Student: How does a nanobody grip a patch made mostly of greasy helical side chains, with a few charges and exposed loop backbone among them? The target is an HTH merR-type domain-containing protein, possibly just one domain of it.

Its sequence is MELLALVANFLKSYEKPTPKFLGLMTQKQVLEELGVSYLTLQRWENLGLKRYTPPVEDTRTVFYKVDDILVFLGVR

The starting nanobody is QVQLQESGGGLVQAGGSLRLSCAVSGSISSVQIFDWYRQAPGKQRELVASLLGARITDYADSVKGRFTITRDNAKNTVYLQMNSLKPEDTAVYYCHALTFTRGKPLRGSHYWGQGTQVTVSS

The predicted pose of the binder on its target:
């Protein structure tokens, strides 16, 4: 319930620092903050980067855990 | 801060080989992704090879089996070994680095070299 509420609040308020508290980034945030193309992110997924699937109904927003990105790139 | 300088370009006959070098000033260990891009006249810059972290390599279909990206941390250098070169490989080749700032959001910083010309004659 709390995670669902946190994800819902995150979806409503994209603009500002909330994603940090969840350890999540949307696909749009990954593209913007890391400065990579959608094609690059697709290649990372094909090479093993996993999406995070939130337990919320009817969301089409793609998420990633920051920790999963860091592990994938060998930073953690 | 990271600075990148390419070298090793030049004129080569089709079927020949070249090795490009990208000297990294600053800490090479702080760089999460190294890429080689190329841009031919009148075309968009395209990704050629990528080294993600320490182990994962990825290549454009047009260069698979012919090109190899490697890094040498002791020499602070990234290489692109180019074999079986074709006239279609003629381009300016750019070294690119992506670093991350942790914990804040996760942010990327991009660094580019000046480019080195590779010309493959038939």
């Amino acid at each position: 319930m709390e995670l669902l509420a946190l994800v819902a609040n995150f979806l409503k308020s994209y603009e500002k620092p909330t994603p940090k508290f969840l350890g999540l980034m949307t696909q749009k945030q990954v593209l913007e903050e890391l400065g990579v193309s959608y094609l690059t992110l697709q290649r990372w997924e094909n090479l093993g980067l996993k999406r995070y699937t939130p337990p919320v109904e009817d969301t089409r927003t793609v998420f990633y855990k920051v920790d999963d990105i860091l592990v994938f790139l060998g930073v953690r | 801060q990271v600075q990148l300088q390419e070298s090793g370009g030049g004129l080569v006959q089709a079927g020949g080989s070249l090795r490009l070098s990208c000297a990294v000033s600053g800490s090479i260990s702080s760089v999460q992704i190294f890429d080689w891009y190329r841009q031919a006249p009148g075309k968009q810059r395209e990704l050629v090879a990528s080294l993600l972290g320490a182990r994962i390599t990825d290549y454009a279909d047009s260069v698979k089996g012919r090109f190899t990206i490697t890094r040498d941390n002791a020499k602070n250098t990234v290489y692109l070994q180019m074999n079986s070169l074709k006239p279609e490989d003629t381009a300016v080749y750019y070294c690119h680095a992506l670093t991350f700032t942790r914990g804040k959001p996760l942010r990327g910083s991009h660094y580019w070299g000046q480019g080195t010309q590779v010309t493959v004659s038939s």

Tutor: It has to cover nonpolar surface without leaving polar groups stranded. At the start, the binder's CDR1 and CDR2 lie against target W44, L47, F72 and L73, while CDR3 reaches target E33, L34 and L70. Numbering runs sequentially along each chain, not by an antibody scheme. All structures and binding changes here are computed from modelled interfaces, not measured.

Student: Each mutation is in the binder, made on the best design so far, the baseline. What does D58→Y in CDR2 do?

Tutor: Predicted affinity is higher, and this becomes the baseline. D58 forms a salt bridge with target R43 and touches target L47. Tyrosine instead rests against R43, and the pose shifts. An aromatic face may suit arginine's flat, charged end better than an exposed ion pair that competes with water.

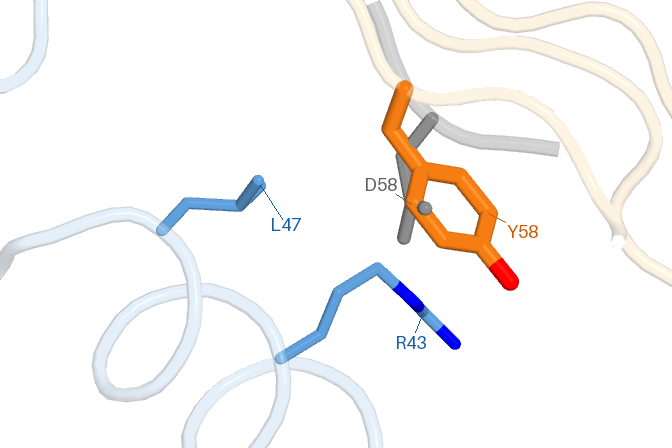
D58→Y is shown by target R43 and L47, with the old side chain gray, the new one orange and target residues blue. Each close-up shows one of several predicted models, with close polar atoms joined by dashes; the text follows the consensus of the predictions, so the two can differ.

Student: What about L52→F/L98→P/L106→R?

Tutor: It is predicted to bind far worse, with no reliable placement on the target. In the baseline, CDR2's L52 meets target W44, F72 and L73. In CDR3, L98 grazes the surface and L106 lies against target V66 and L70. Added bulk, a constrained backbone or a charge among nonpolar groups could each be responsible.

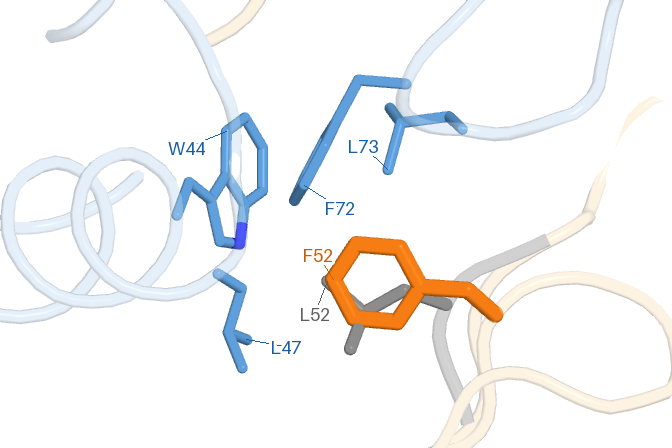
L52→F is overlaid on the earlier pose, by target W44, L47, F72 and L73.

Student: And Y58→E/P105→L/G108→N?

Tutor: Predicted affinity is far lower, and the binding arrangement is uncertain. The mutations replace the ring on target R43, a CDR3 proline touching target M25, and a CDR3 glycine whose backbone hydrogen-bonds to that of target E33. Their effects cannot be separated.

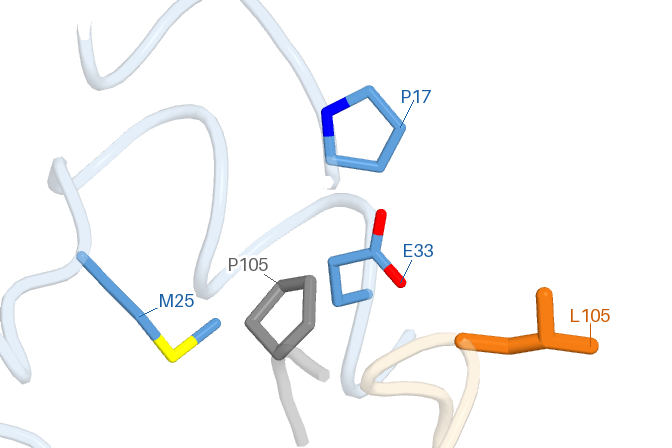
P105→L is overlaid on the earlier pose, near target P17, M25 and E33.

Student: How does L52→I/I56→A/Y58→L fare?

Tutor: It is predicted to diminish binding greatly, leaving no trustworthy pose. All three lie in CDR2, where I56 normally covers target L47 and F72. Shrinking it while reshaping position 52 and removing the tyrosine may leave the loop too little to hold on with.

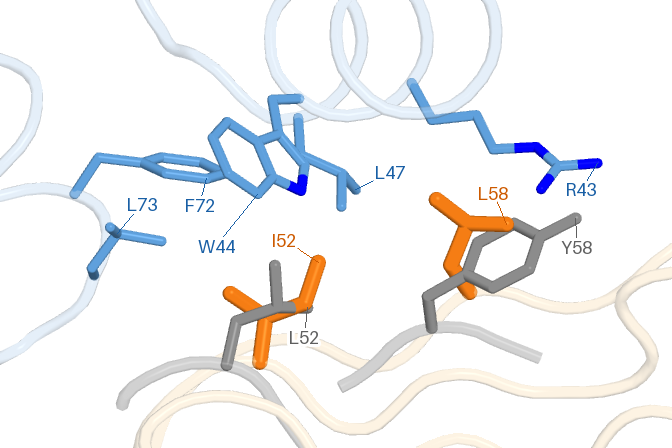
L52→I and Y58→L are shown with target R43, W44, L47, F72 and L73.

Student: What happens with G53→K/Y58→A/R107→Y?

Tutor: Binding is predicted to be far worse, again without a credible pose. In the baseline, CDR2's G53 only brushes target L73, and CDR3's R107 brushes target E33 and L34. Losing the ring against target R43 is a plausible cause, but either larger-scale change of character at 53 or 107 could matter too.

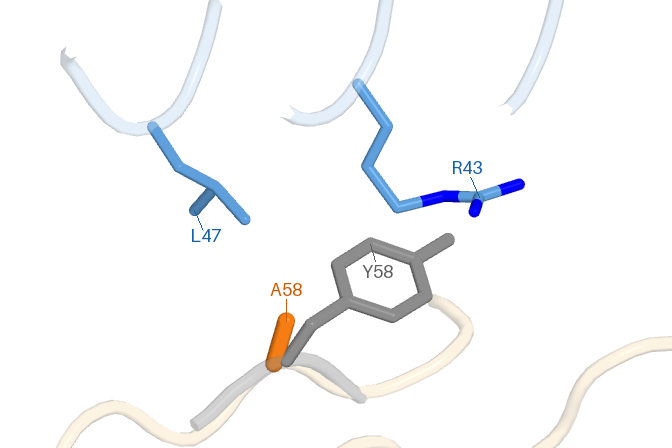
Y58→A is overlaid on the earlier pose, beside target R43 and L47.

Student: What does H110→F do in CDR3?

Tutor: Predicted affinity is lower. Histidine hydrogen-bonds to the backbone of target L34 and G35, which a phenyl ring cannot do. The pose shifts, leaving F110 skimming target L73 and G74. Binder R55 and I56 gain contact with target E33, but binder F100 loses target L34. This spot seems to need a polar partner.

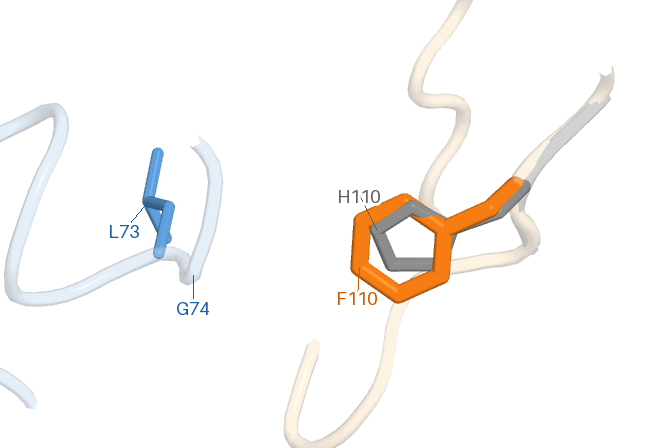
H110→F is shown near target L73 and G74, with the old binder overlaid on the new pose.

Student: And Y58→W?

Tutor: Predicted affinity is essentially unchanged, so tyrosine stays. Tryptophan keeps the contact with target R43 and also reaches target L47 in a shifted pose. Either aromatic face apparently serves, and the extra reach brings no evident gain.

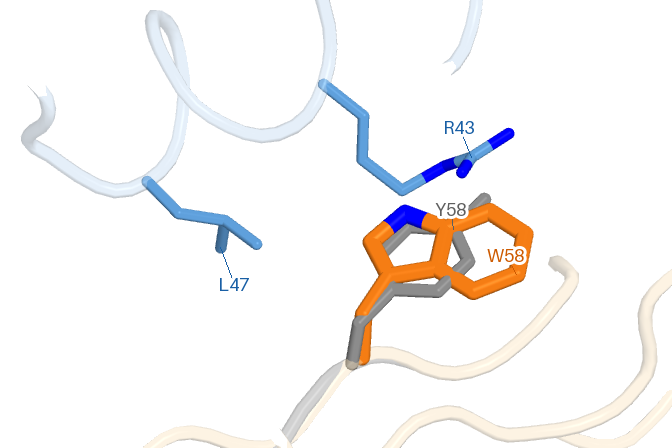
Y58→W is shown beside target R43 and L47.

Student: What about L106→R by itself?

Tutor: It is predicted to bind worse. Leucine sits on target V66 and L70, whereas arginine, in a shifted pose, lies against target L47 and close to the like charge of target R43. Binder F100 also loses target L34. The leucine's nonpolar seat probably has little to offer a charge.

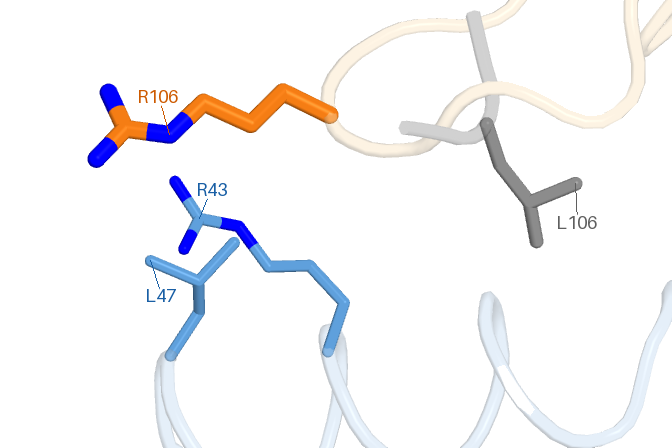
L106→R is shown by target R43 and L47, with the old binder overlaid on the new pose.

Student: And L106→G?

Tutor: This is predicted to diminish binding too. The pose moves, and a backbone hydrogen bond to target W44 replaces the contacts with target V66 and L70. Since both adding charge and removing the side chain cost something, nonpolar bulk appears useful here.

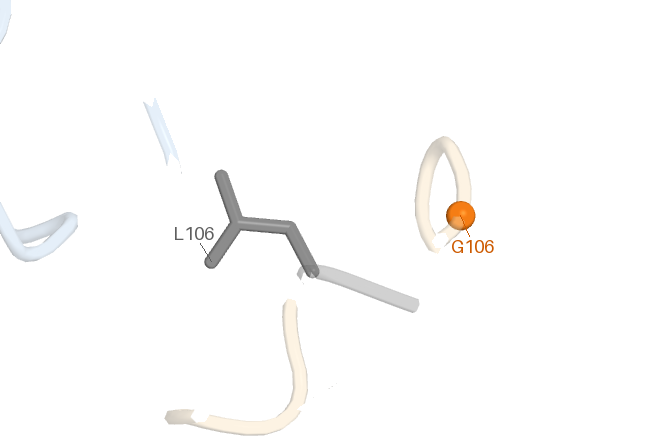
L106→G is shown with the old binder overlaid on the new pose and no target residue near enough to draw.

Student: What does I33→Y do in CDR1?

Tutor: Predicted affinity is lower. Isoleucine touches target W44 and L73, while tyrosine keeps only W44 and the pose shifts. The space between them may suit a compact side chain better than a long ring.

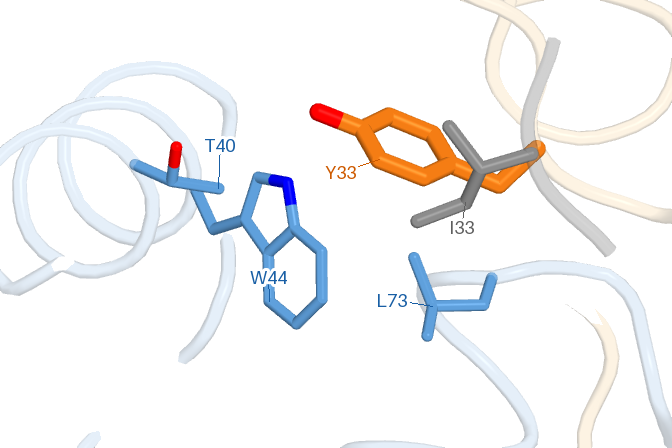
I33→Y is shown with target T40, W44 and L73.

Student: How about I56→P?

Tutor: It is predicted to bind worse. Isoleucine covers target L47 and F72, but proline keeps no lasting contact in the shifted pose. Its ring folds back onto its own backbone, so it probably lacks the reach and may also bend CDR2.

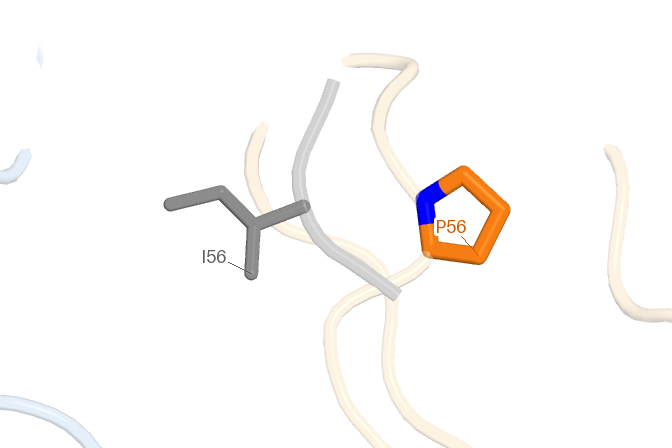
I56→P is shown with the old binder overlaid on the new pose and no target residue near enough to draw.

Student: And G108→F?

Tutor: Predicted affinity is far lower, and no dependable pose emerges. Glycine's backbone pairs with that of target E33. Such a close approach may leave no room for a ring, or may need a backbone shape that glycine adopts most easily.

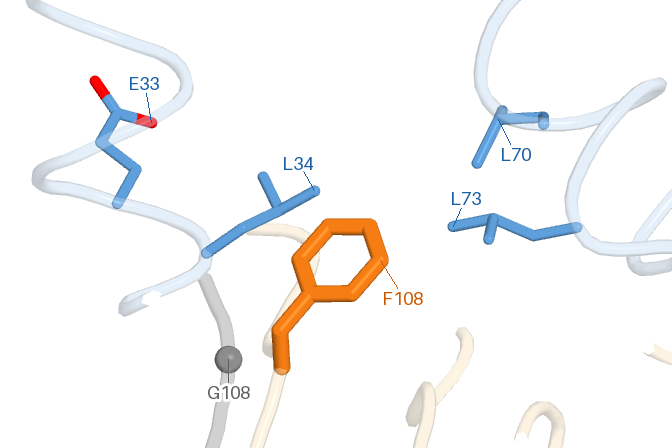
G108→F is shown among target E33, L34, L70 and L73.

Student: What comes of G53→E/Y58→L/F100→Y?

Tutor: It is predicted to bind far worse, and its placement is unresolved. It puts a charge near target L73, removes the ring from target R43, and adds a hydroxyl where CDR3's F100 meets target L34 and L73. Any of these could contribute.

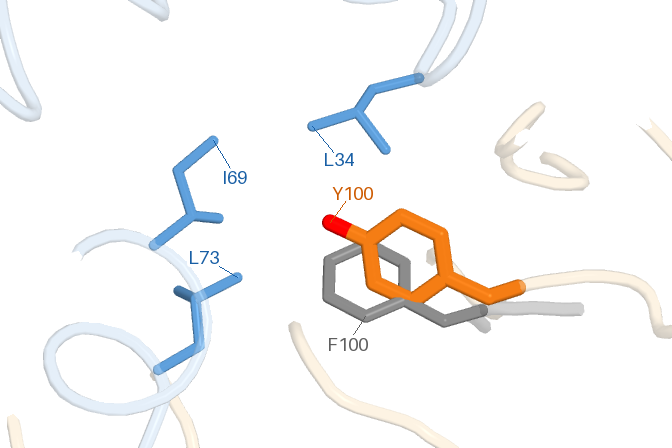
F100→Y is overlaid on the earlier pose, by target L34, I69 and L73.

Student: What about I33→V/L52→I/G53→N?

Tutor: This is predicted to boost binding, and all three carry into the new baseline. The pose shifts. V33 only grazes target W44 and L73, and I52 keeps just F72 of leucine's partners. N53, however, hydrogen-bonds to the backbone of target V71 and lies against target L73 and G74. That bond could explain the gain, though no design isolates it.

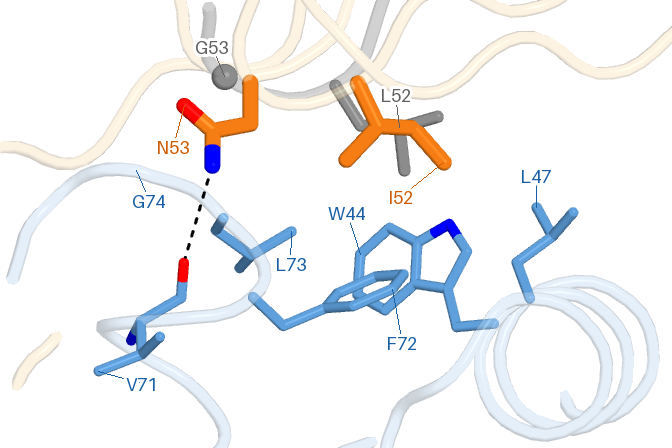
L52→I and G53→N are shown with target W44, L47, V71, F72, L73 and G74.

Student: And Q32→N/R102→V/L106→I?

Tutor: Predicted binding stays about level, so the baseline stands. In CDR1, N32 loses glutamine's contact with target V75 but bonds to the backbone of target L73. In CDR3, V102 meets target L70 and V75, where arginine has no steady partner. I106 touches target L34 and makes a backbone hydrogen bond to target E33, whereas leucine only brushes E33 and L70 in this baseline. Binder H110 loses its bond to target L34, so gains and losses may cancel.

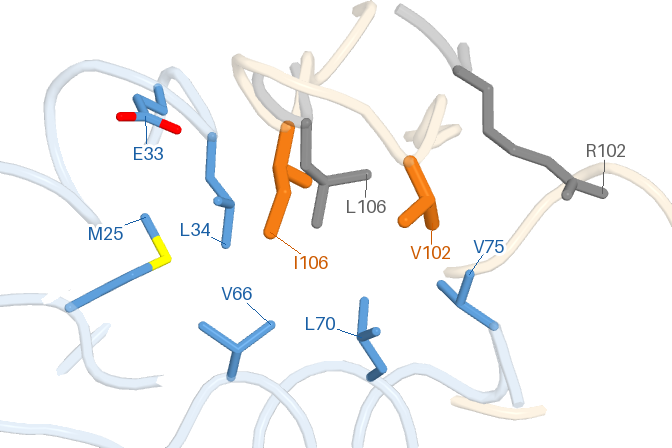
L106→I and R102→V are shown with target M25, E33, L34, V66, L70 and V75.

Student: How does I56→S/P105→K/G108→N do?

Tutor: Predicted affinity is far lower. S56 keeps target L47 but loses F72, and K105, like the proline, just skims target K20. N108 trades the backbone pairing with target E33 for a bond to the backbone of target L34. New contacts from binder I52 and N53 apparently do not compensate. The losses at 56 and 108 are plausible causes, but neither is isolated.

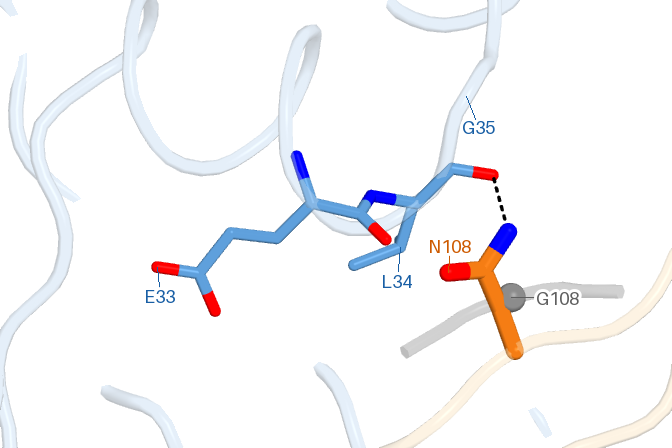
G108→N is shown beside target E33, L34 and G35.

Student: What does F100→L do?

Tutor: It is predicted to bind better and becomes the baseline. Phenylalanine touches target L34, L73 and V75, while leucine keeps only V75. The contacts do not explain the gain, though a smaller side chain might let CDR3 settle more comfortably.

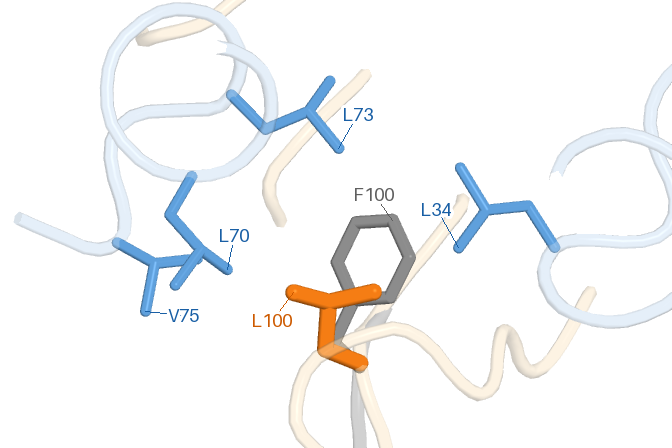
F100→L is shown with target L34, L70, L73 and V75.

Student: Which design is best overall?

Tutor: That one, carrying I33→V/L52→I/G53→N/D58→Y/F100→L. Its predicted affinity is far higher than the start's, and its interface is modelled with confidence.

Its sequence is QVQLQESGGGLVQAGGSLRLSCAVSGSISSVQVFDWYRQAPGKQRELVASLINARITYYADSVKGRFTITRDNAKNTVYLQMNSLKPEDTAVYYCHALTLTRGKPLRGSHYWGQGTQVTVSS

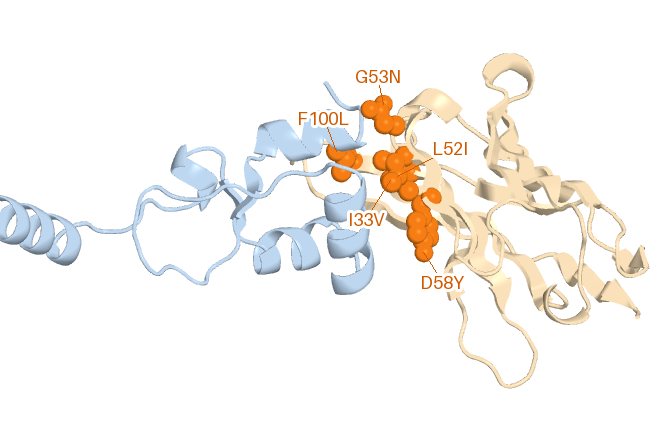
The final complex has the target in pale blue, the binder in pale orange and the side chains that differ from the start as orange spheres.

Student: So what does this target want from a binder?

Tutor: The predictions favor aliphatic side chains over its greasy surface: binder I52 and I56 on target F72, L100 on target V75, and L106 against target M25, V66, I69 and L70. Binder Q32 covers target L73 and V75, and L98 meets target W44. Position 58 does best with an aromatic face on target R43.

They also favor partners for the target's exposed backbone: binder N53 for V71, G108 for E33, and H110 for L34 and G35. Binder R107 adds a salt bridge to target E33.

They argue against a large ring at binder position 33 or 108, proline at 56, arginine or glycine at 106, and phenylalanine at 110. Throughout, the predictions favor side chains that fit, and extra contacts alone are no sign of stronger binding.